# Antibody Fv variants against a RelE/StbE family toxin

The target was a type II toxin-antitoxin system mRNA interferase toxin of the RelE/StbE family, from Hyphomicrobiales.

Target sequence: MPTRTRTAVYPCATSGKSSALNISFTADALADLENIHGFISEHDRQSAQNTIARILQSIAMLEQFPLIGRPGRVRSTRELTIPGLPYFAVYRIASETEVDVIGVLHTRMIYPRQDH

Starting Fv, numbered sequentially along each chain: VH: DVQLQESGPSLVKPSQTLSLTCSVTGDSVANRSLSWIRKFPGNRLEYMGYVNTDGNPTYNPSLKSRISITRDTSKNQYYLDLNSVTTEDTATYYCANRNLSYWGQGTLVTVSA VL: DIVLTQSPATLSVTPGNSVSLSCRASQSVLGFLHWYQQKSHESPRLLIKAATMLVSGIPSRFSGSGSGTDFTLSINSVETEDFGMYFCQQSYTEPFTFGGGTKLEIK

Predicted structure:
């Protein structure tokens, strides 16, 4: 029973193309998005909505173009810069049909994340 | 283009197993995750579960003891089995891709004595 | 389970006028909220994904907004082919859930 794997998916706009990948978000990636939304919402709810929408819109490109991000700082990951925002998405191509978004980080944050 | 078509009986008696097939054209089932959804009288939609590209299913907990979602890659088909049905299982049943961006036409299944 | 509450249940409109349909989630779904249209005797059709992204092939008179718990589908200048049921659906956490629907009908 998958009770803690939060699965957020983007339906492909051109459904039926065999090359389109499913995009899933890990719990860490969802927590990152929640933190971004919460931080911005303290000052401007409309800006928080717009920021989340732009992040998700950029990530949706991975459905058809999974290699558009650069090779990531962590092995077997890739990084997608979110245009016009100080964020990047960290993702992994998990299979021929699956992309996992594992983080959404501010460009000024220390990455990879360290255990102390 | 990918097309999905549900098939199976339109009438099932209480306590029996409801068995439906989703036939896929225009793509291989080995490359797809597929979902089953049902729409009750009164327009309530329920996500039933899916089977991913490796054949492993995930089910809505409300159905977990009664539902089985499987596939046969050689026939390019997915299957829904719902055990021990009651009149409350009367609904239009749809198959769709995992992300619900395209759906089959649906098939009405009535559970009646 | 996340409950999605759609309002109004029925919305009567004269073609050419604009409408907005509401979907409210019982807890935040961030932007993982999608909109579907279902006409009589048809299967649901995806209109808007991730709250705001118009699906290819859907007329530009459709738009979506919102994040978190409050979402809106807007139809600018309703056409006769737009009448039918509209559902929101969340894909933030399993099980995925749907709203109860809004019926858009001719006034």
């Amino acid at each position: 029973m998958p009770t803690r794997t939060r699965t957020a998916v983007y339906p492909c706009a051109t459904s039926g193309k065999s090359s389109a990948l499913n995009i899933s978000f890990t719990a860490d990636a969802l927590a990152d998005l929640e933190n971004i939304h919460g931080f911005i919402s303290e000052h401007d709810r409309q800006s928080a909505q717009n920021t989340i929408a732009r992040i998700l819109q950029s990530i949706a490109m991975l459905e058809q173009f999974p290699l558009i991000g650069r090779p990531g700082r962590v092995r077997s990951t890739r990084e997608l810069t979110i245009p016009g925002l100080p964020y990047f998405a960290v993702y992994r191509i998990a299979s021929e049909t699956e992309v996992d978004v594992i983080g959404v980080l501010h460009t000024r944050m220390i990455y990879p994340r360290q255990d102390h | 283009d990918v097309q999905l078509q549900e098939s199976g009986p339109s009438l099932v008696k209480p306590s029996q197993t409801l068995s439906l097939t989703c036939s896929v054209t225009g793509d291989s089932v080995a490359n797809r995750s597929l979902s089953w959804i049902r729409k009750f009288p009164g327009n309530r939609l329920e996500y039933m579960g899916y089977v991913n590209t490796d054949g492993n299913p995930t089910y809505n907990p409300s159905l977990k003891s009664r539902i089985s979602i499987t596939r046969d890659t050689s026939k390019n088909q997915y299957y829904l089995d719902l055990n021990s049905v009651t009149t409350e299982d009367t609904a239009t049943y749809y198959c769709a891709n995992r992300n619900l961006s395209y759906w089959g036409q649906g098939t009405l299944v009535t559970v009646s004595a | 389970d996340i409950v999605l509450t759609q309002s109004p249940a029925t919305l009567s409109v004269t073609p050419g006028n604009s409408v907005s349909l509401s979907c409210r989630a019982s807890q935040s779904v961030l932007g993982f909220l999608h909109w579907y249209q279902q006409k009589s005797h048809e299967s649901p059709r995806l209109l808007i994904k991730a709250a705001t992204m118009l699906v290819s092939g859907i007329p530009s008179r459709f738009s979506g907004s919102g994040s978190g718990t409050d979402f809106t589908l807007s139809i600018n200048s309703v056409e006769t082919e737009d009448f039918g049921m509209y559902f929101c659906q969340q894909s933030y956490t399993e099980p995925f859930t749907f709203g109860g629907g809004t019926k858009l009908e001719i006034k």

All complexes were modeled, and the binding outcomes drawn from them were predicted rather than measured.

## 1. Heavy S101A + light T52S

Heavy S101A + light T52S scored level with the starting design, which remained the template. In CDR-H3, alanine rested against target P11 and C12 as serine had, suggesting that the hydroxyl was dispensable. Light residue 52 only grazed target A53 in either form.

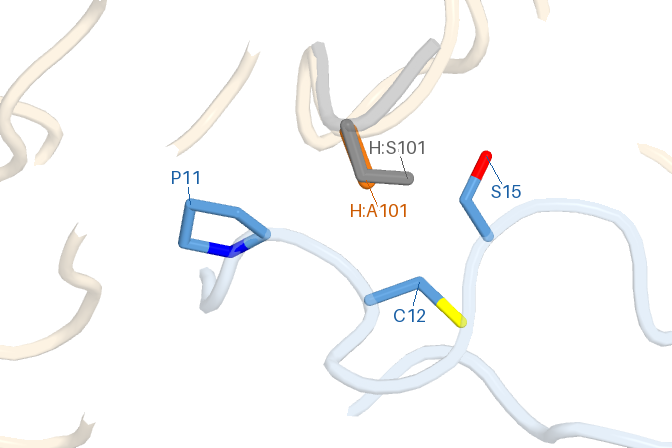
Heavy S101A beside target P11, C12 and S15, with the old side chain gray, the new one orange and target residues blue. Here and below, any dashes link polar atoms that lie close in one sampled model; the discussion ignores those that don't recur across predictions.

## 2. Light L30F + Y92I

Light L30F + Y92I came out far behind in the prediction. Light L30 had lain against target helix residues L33 and E34, while light Y92 had contacted target L30 and hydrogen-bonded to E34. The variant could not be placed reliably on the target, and the effects of the two replacements could not be separated.

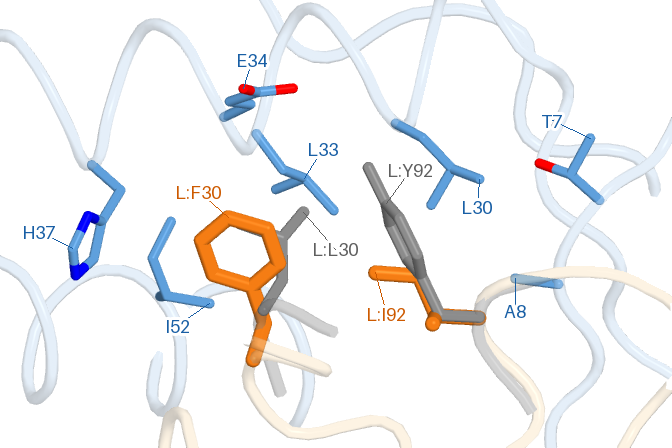
Light L30F + Y92I near target L30, L33, E34 and H37.

## 3. Light T52S

Light T52S alone was predicted to be tolerated, with no gain, and was not kept. Threonine and serine both just reached target A53, so the methyl group at this CDR-L2 position apparently contributed little.

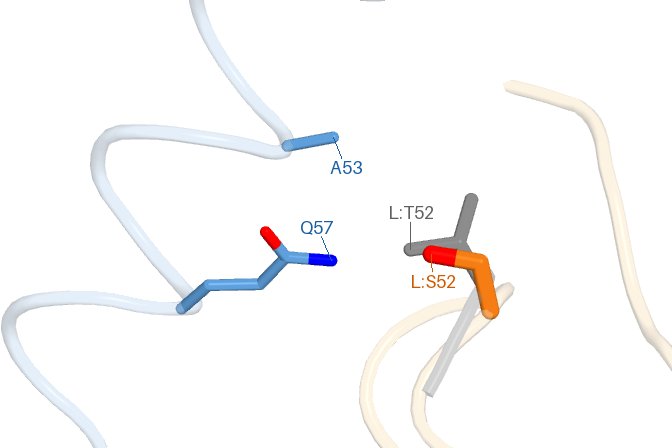
Light T52S beside target A53 and Q57.

## 4. Heavy S101A + light F32I

Predicted affinity decreased with heavy S101A + light F32I. In CDR-L1, F32 had nestled among target A8, Y10, F25, L30 and L33, a largely hydrophobic patch that the smaller isoleucine only skimmed. Heavy residue 101 and light L46 also lost their packing against target P11. Since S101A had been tolerated in variant 1, the missing ring was the likelier cause.

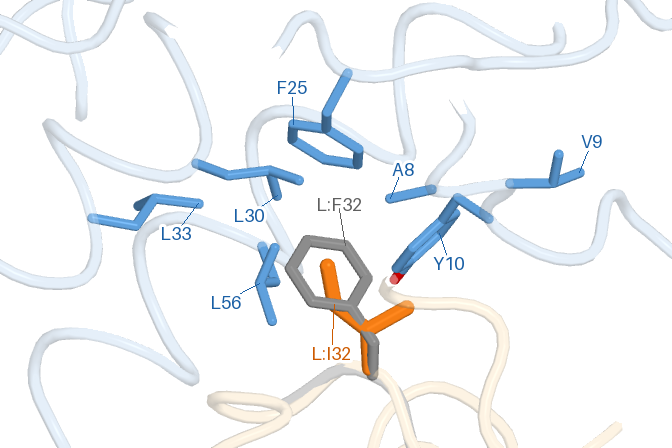
Light F32I among target A8, Y10, F25, L30 and L33.

## 5. Light F32L + S91I

Light F32L + S91I scored far below the template. Leucine reached only target F25 and L56. In CDR-L3, serine had contacted target V9 and hydrogen-bonded to its backbone, whereas isoleucine made no lasting contact. The Fv shifted, and heavy N99 lost its bond to the target Y10 backbone. Either replacement could have unsettled the hold on this loop.

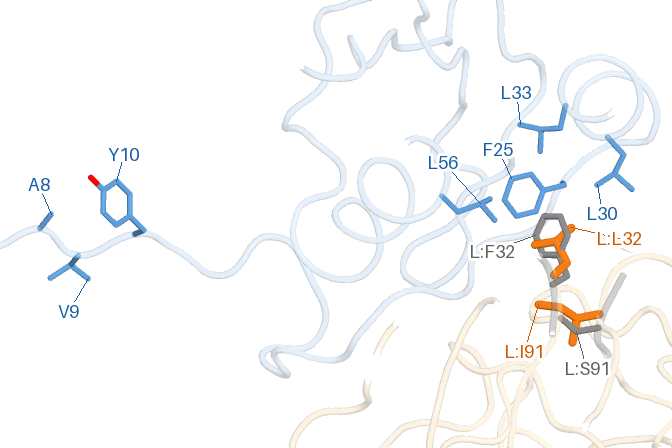
Light F32L + S91I near target V9, Y10, F25 and L56.

## 6. Heavy N31R + S101G

Heavy N31R + S101G outperformed the template in silico and took its place. In CDR-H1, asparagine had hardly reached target E96 and T97. The longer, positively charged arginine formed a salt bridge with E96, and its backbone hydrogen-bonded to T97. Glycine at heavy 101 retained only faint contact with target P11 and C12. The new polar contacts offered a plausible explanation, although neither replacement was tested alone.

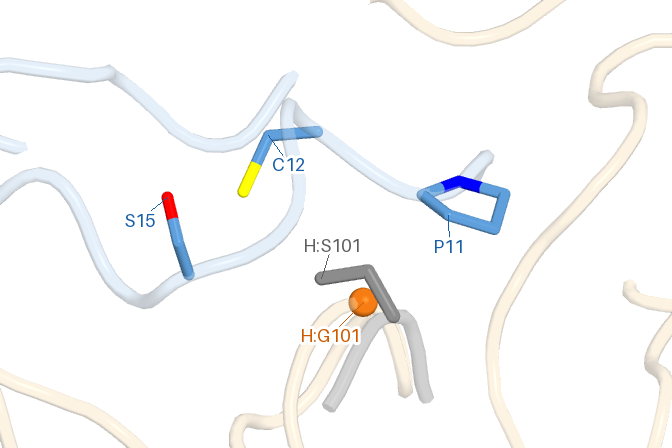
Heavy S101G beside target P11, C12 and S15.

## 7. Light F32K + Y92K

Light F32K + Y92K was predicted to be severely damaging, and the model settled on no dependable binding geometry. Both aromatic side chains next to target L30 had given way to flexible, charged ones. Burying lysine in the hydrophobic patch around light 32 would probably be costly, but this pair did not isolate that effect.

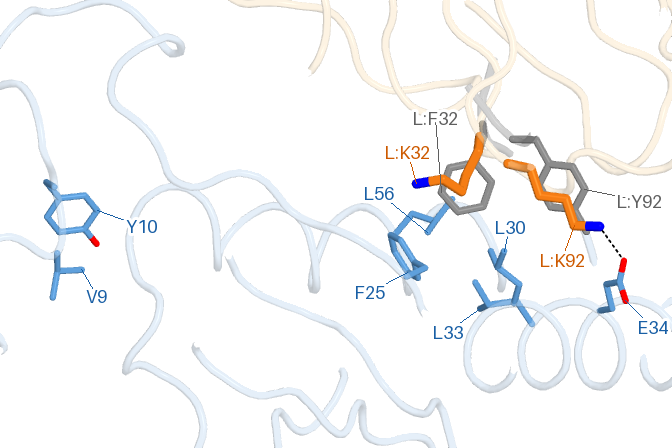
Light F32K + Y92K near target Y10, F25, L30 and E34.

## 8. Heavy D27G + R31S

Heavy D27G + R31S left predicted affinity about the same, and the template was retained. Glycine gave up a marginal contact with target S18. Heavy S31 traded the salt bridge to target E96 for a hydrogen bond and packing, and kept the backbone bond to target T97. A positive charge at heavy 31 therefore seemed optional.

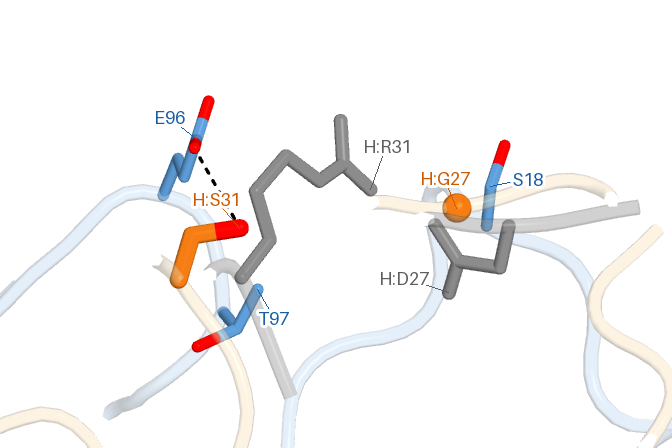
Heavy D27G + R31S beside target S18, E96 and T97.

## 9. Heavy N99S + light T52S

Heavy N99S + light T52S came out even in the prediction and was not adopted. In CDR-H3, asparagine had hydrogen-bonded to target N22 and the Y10 backbone. Serine instead bonded to the target C12 backbone and lay against V9 and P11, apparently a fair exchange. Light S52 again stayed peripheral.

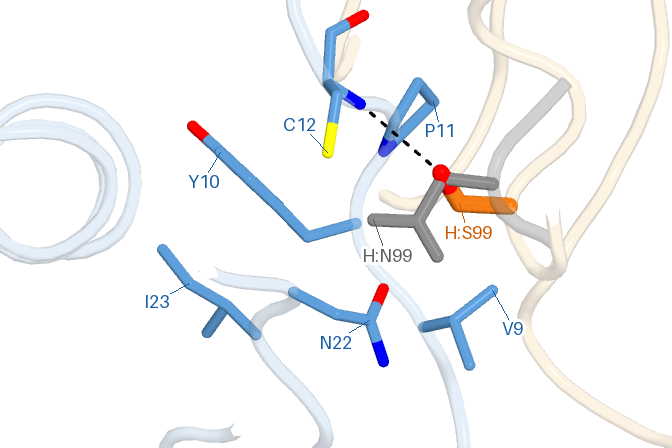
Heavy N99S among target V9, Y10, P11, C12 and N22.

## 10. Light F32N

Light F32N sharply decreased predicted affinity, leaving no credible docked arrangement. Phenylalanine had contacted target A8, Y10, F25, L30, L33 and L56 in the template. This single replacement isolated the importance of light 32, where a small polar amide presumably could neither fill the space nor match its nonpolar lining.

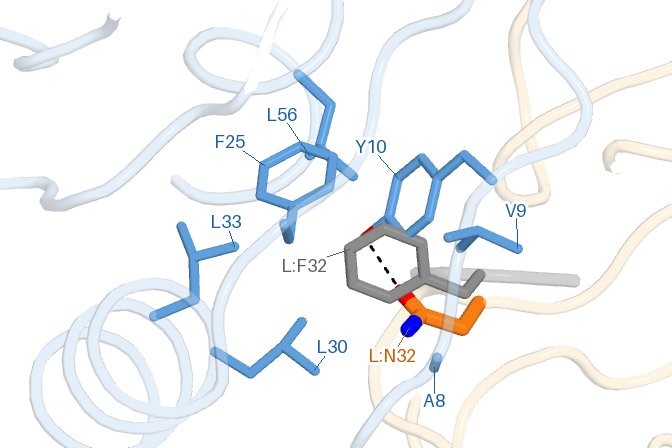
Light F32N among target A8, Y10, F25, L30, L33 and L56.

## 11. Light L30I

Light L30I scored above the template and was carried forward. Isoleucine preserved the contacts with target L33 and E34 while exchanging target H37 for I52. The backbone of light framework residue G66 also gained a hydrogen bond to target Q49. Because leucine and isoleucine are isomers, the benefit probably came from shape, with branching nearer the backbone suiting this helical surface.

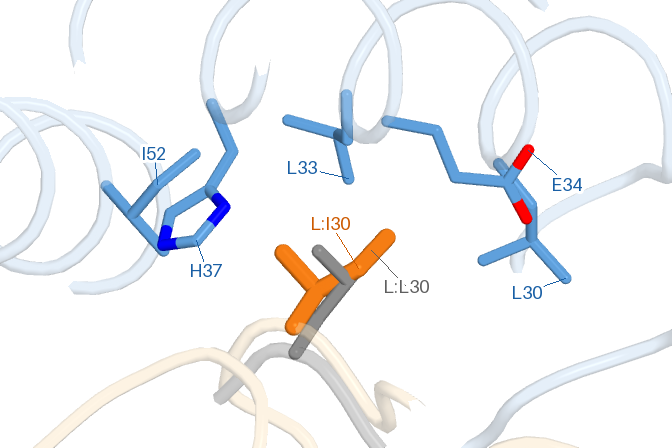
Light L30I beside target L33, E34, H37 and I52.

## 12. Heavy N97K + light T52N

Heavy N97K + light T52N underperformed in silico. Heavy N97 had only brushed target C12, and lysine found a hydrogen bond to the target K17 backbone. However, nearby heavy N99 lost its packing against target V9 and Y10 and its bond to the Y10 backbone, which may have outweighed that gain. Light N52 remained at the fringe of target A53, though its role could not be excluded.

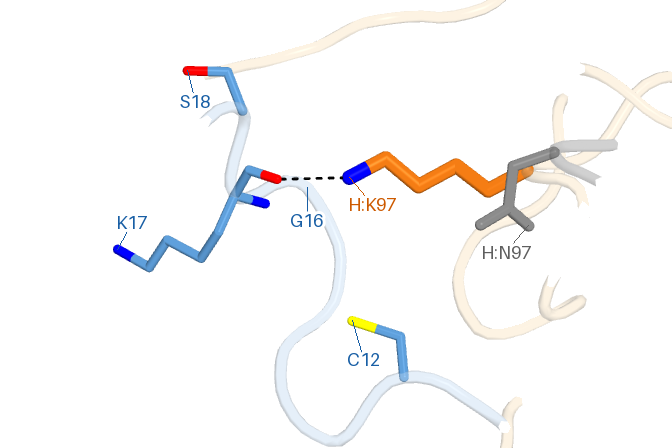
Heavy N97K near target C12, G16, K17 and S18.

## 13. Light G31N

Light G31N came out behind in the prediction. Asparagine pressed against target I52 and L56, which glycine had scarcely met, while neighboring light I30 lost its contact with I52. The added side chain may have crowded that isoleucine while placing a polar group on a hydrophobic surface.

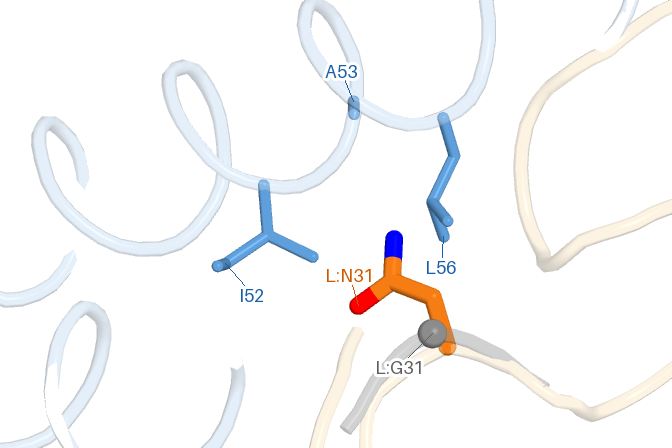
Light G31N beside target I52, A53 and L56.

## 14. Heavy N99E + light Y92K

Predicted affinity increased with heavy N99E + light Y92K, which became the template. Glutamate lay against target V9, Y10 and N22 without asparagine's hydrogen bonds. Lysine gave up tyrosine's bonds to target R6 and E34 and made only glancing contacts. Elsewhere, heavy D27 settled against target S18 and light T52 against target A53, but the contacts did not clearly explain the gain. The acceptance of light K92 here pointed to F32K as the main problem in variant 7.

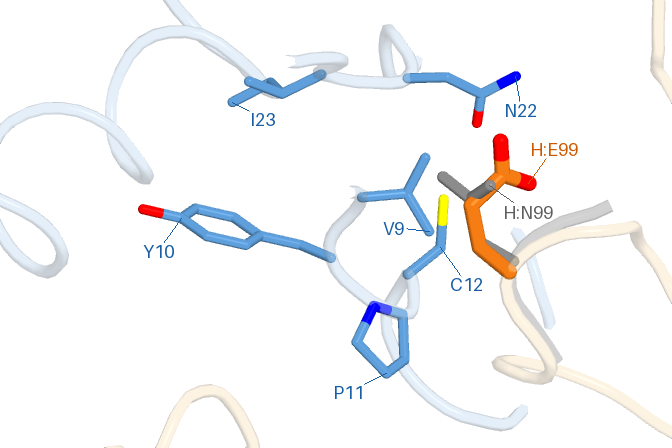
Heavy N99E among target V9, Y10, P11 and N22.

## 15. Heavy R32L + light I30Y

Heavy R32L + light I30Y scored far below the template. Arginine had hydrogen-bonded to the backbone of target K17, S18 and A20 and rested against T97. Leucine, whose side chain cannot donate such bonds, held no stable contact. Tyrosine at light 30 exchanged target L33 for H37, and light G66 lost its bond to target Q49. Both the lost arginine network and the added bulk could have contributed.

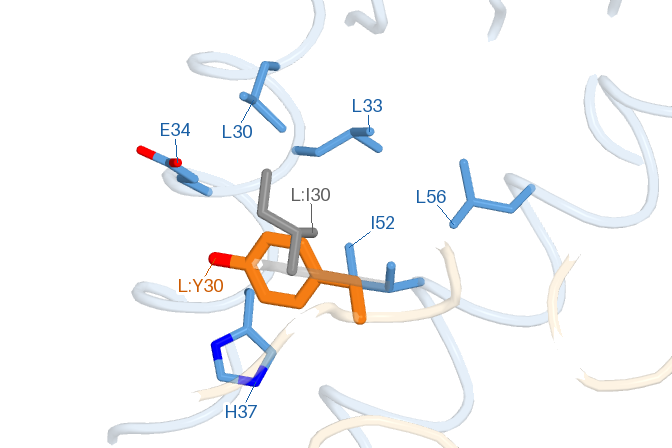
Light I30Y near target L33, E34, H37 and I52.

## Final design and what the predictions favored

The best design was variant 14, carrying heavy N31R + N99E + S101G and light L30I + Y92K. It came out far ahead of the start in the prediction, with a confidently modeled interface.

Final Fv: VH: DVQLQESGPSLVKPSQTLSLTCSVTGDSVARRSLSWIRKFPGNRLEYMGYVNTDGNPTYNPSLKSRISITRDTSKNQYYLDLNSVTTEDTATYYCANRELGYWGQGTLVTVSA VL: DIVLTQSPATLSVTPGNSVSLSCRASQSVIGFLHWYQQKSHESPRLLIKAATMLVSGIPSRFSGSGSGTDFTLSINSVETEDFGMYFCQQSKTEPFTFGGGTKLEIK

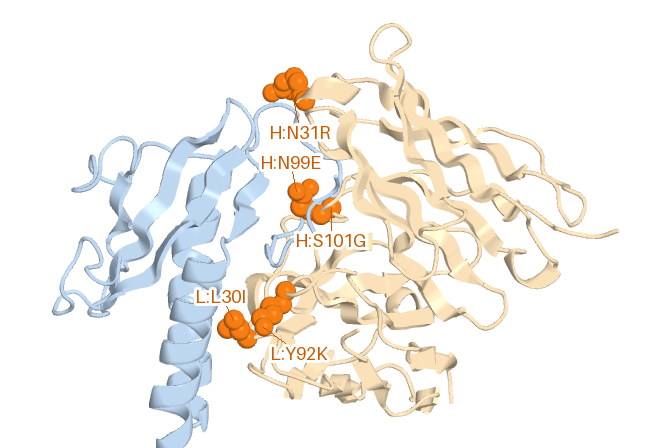
The whole final complex, with the target pale blue, the binder pale orange and side chains that differ from the start as orange spheres.

The predictions most clearly favored phenylalanine at light 32, against the hydrophobic patch around target Y10, F25 and L33. Beside it, they preferred isoleucine at light 30 and glycine at light 31. The target loop from V9 to P11 was held by light S91, H34, L46, K49 and F96 together with heavy 99, and light K49 also paired with target E63. The best models kept a small hydrogen-bonding residue at light 91 and arginine at heavy 32 to engage the target backbone, although both positions were tested only in pairs.

There was more latitude among polar residues at heavy 31 (arginine or serine, facing target E96) and heavy 99 (asparagine, serine or glutamate). Small residues suited heavy 101, and light 92 did not need to be aromatic.

The predictions argued against aliphatic or polar replacements at light 32 and asparagine at light 31. On the less certain evidence of paired replacements, they also disfavored aromatic rings at light 30, isoleucine at light 91, leucine at heavy 32 and lysine at heavy 97.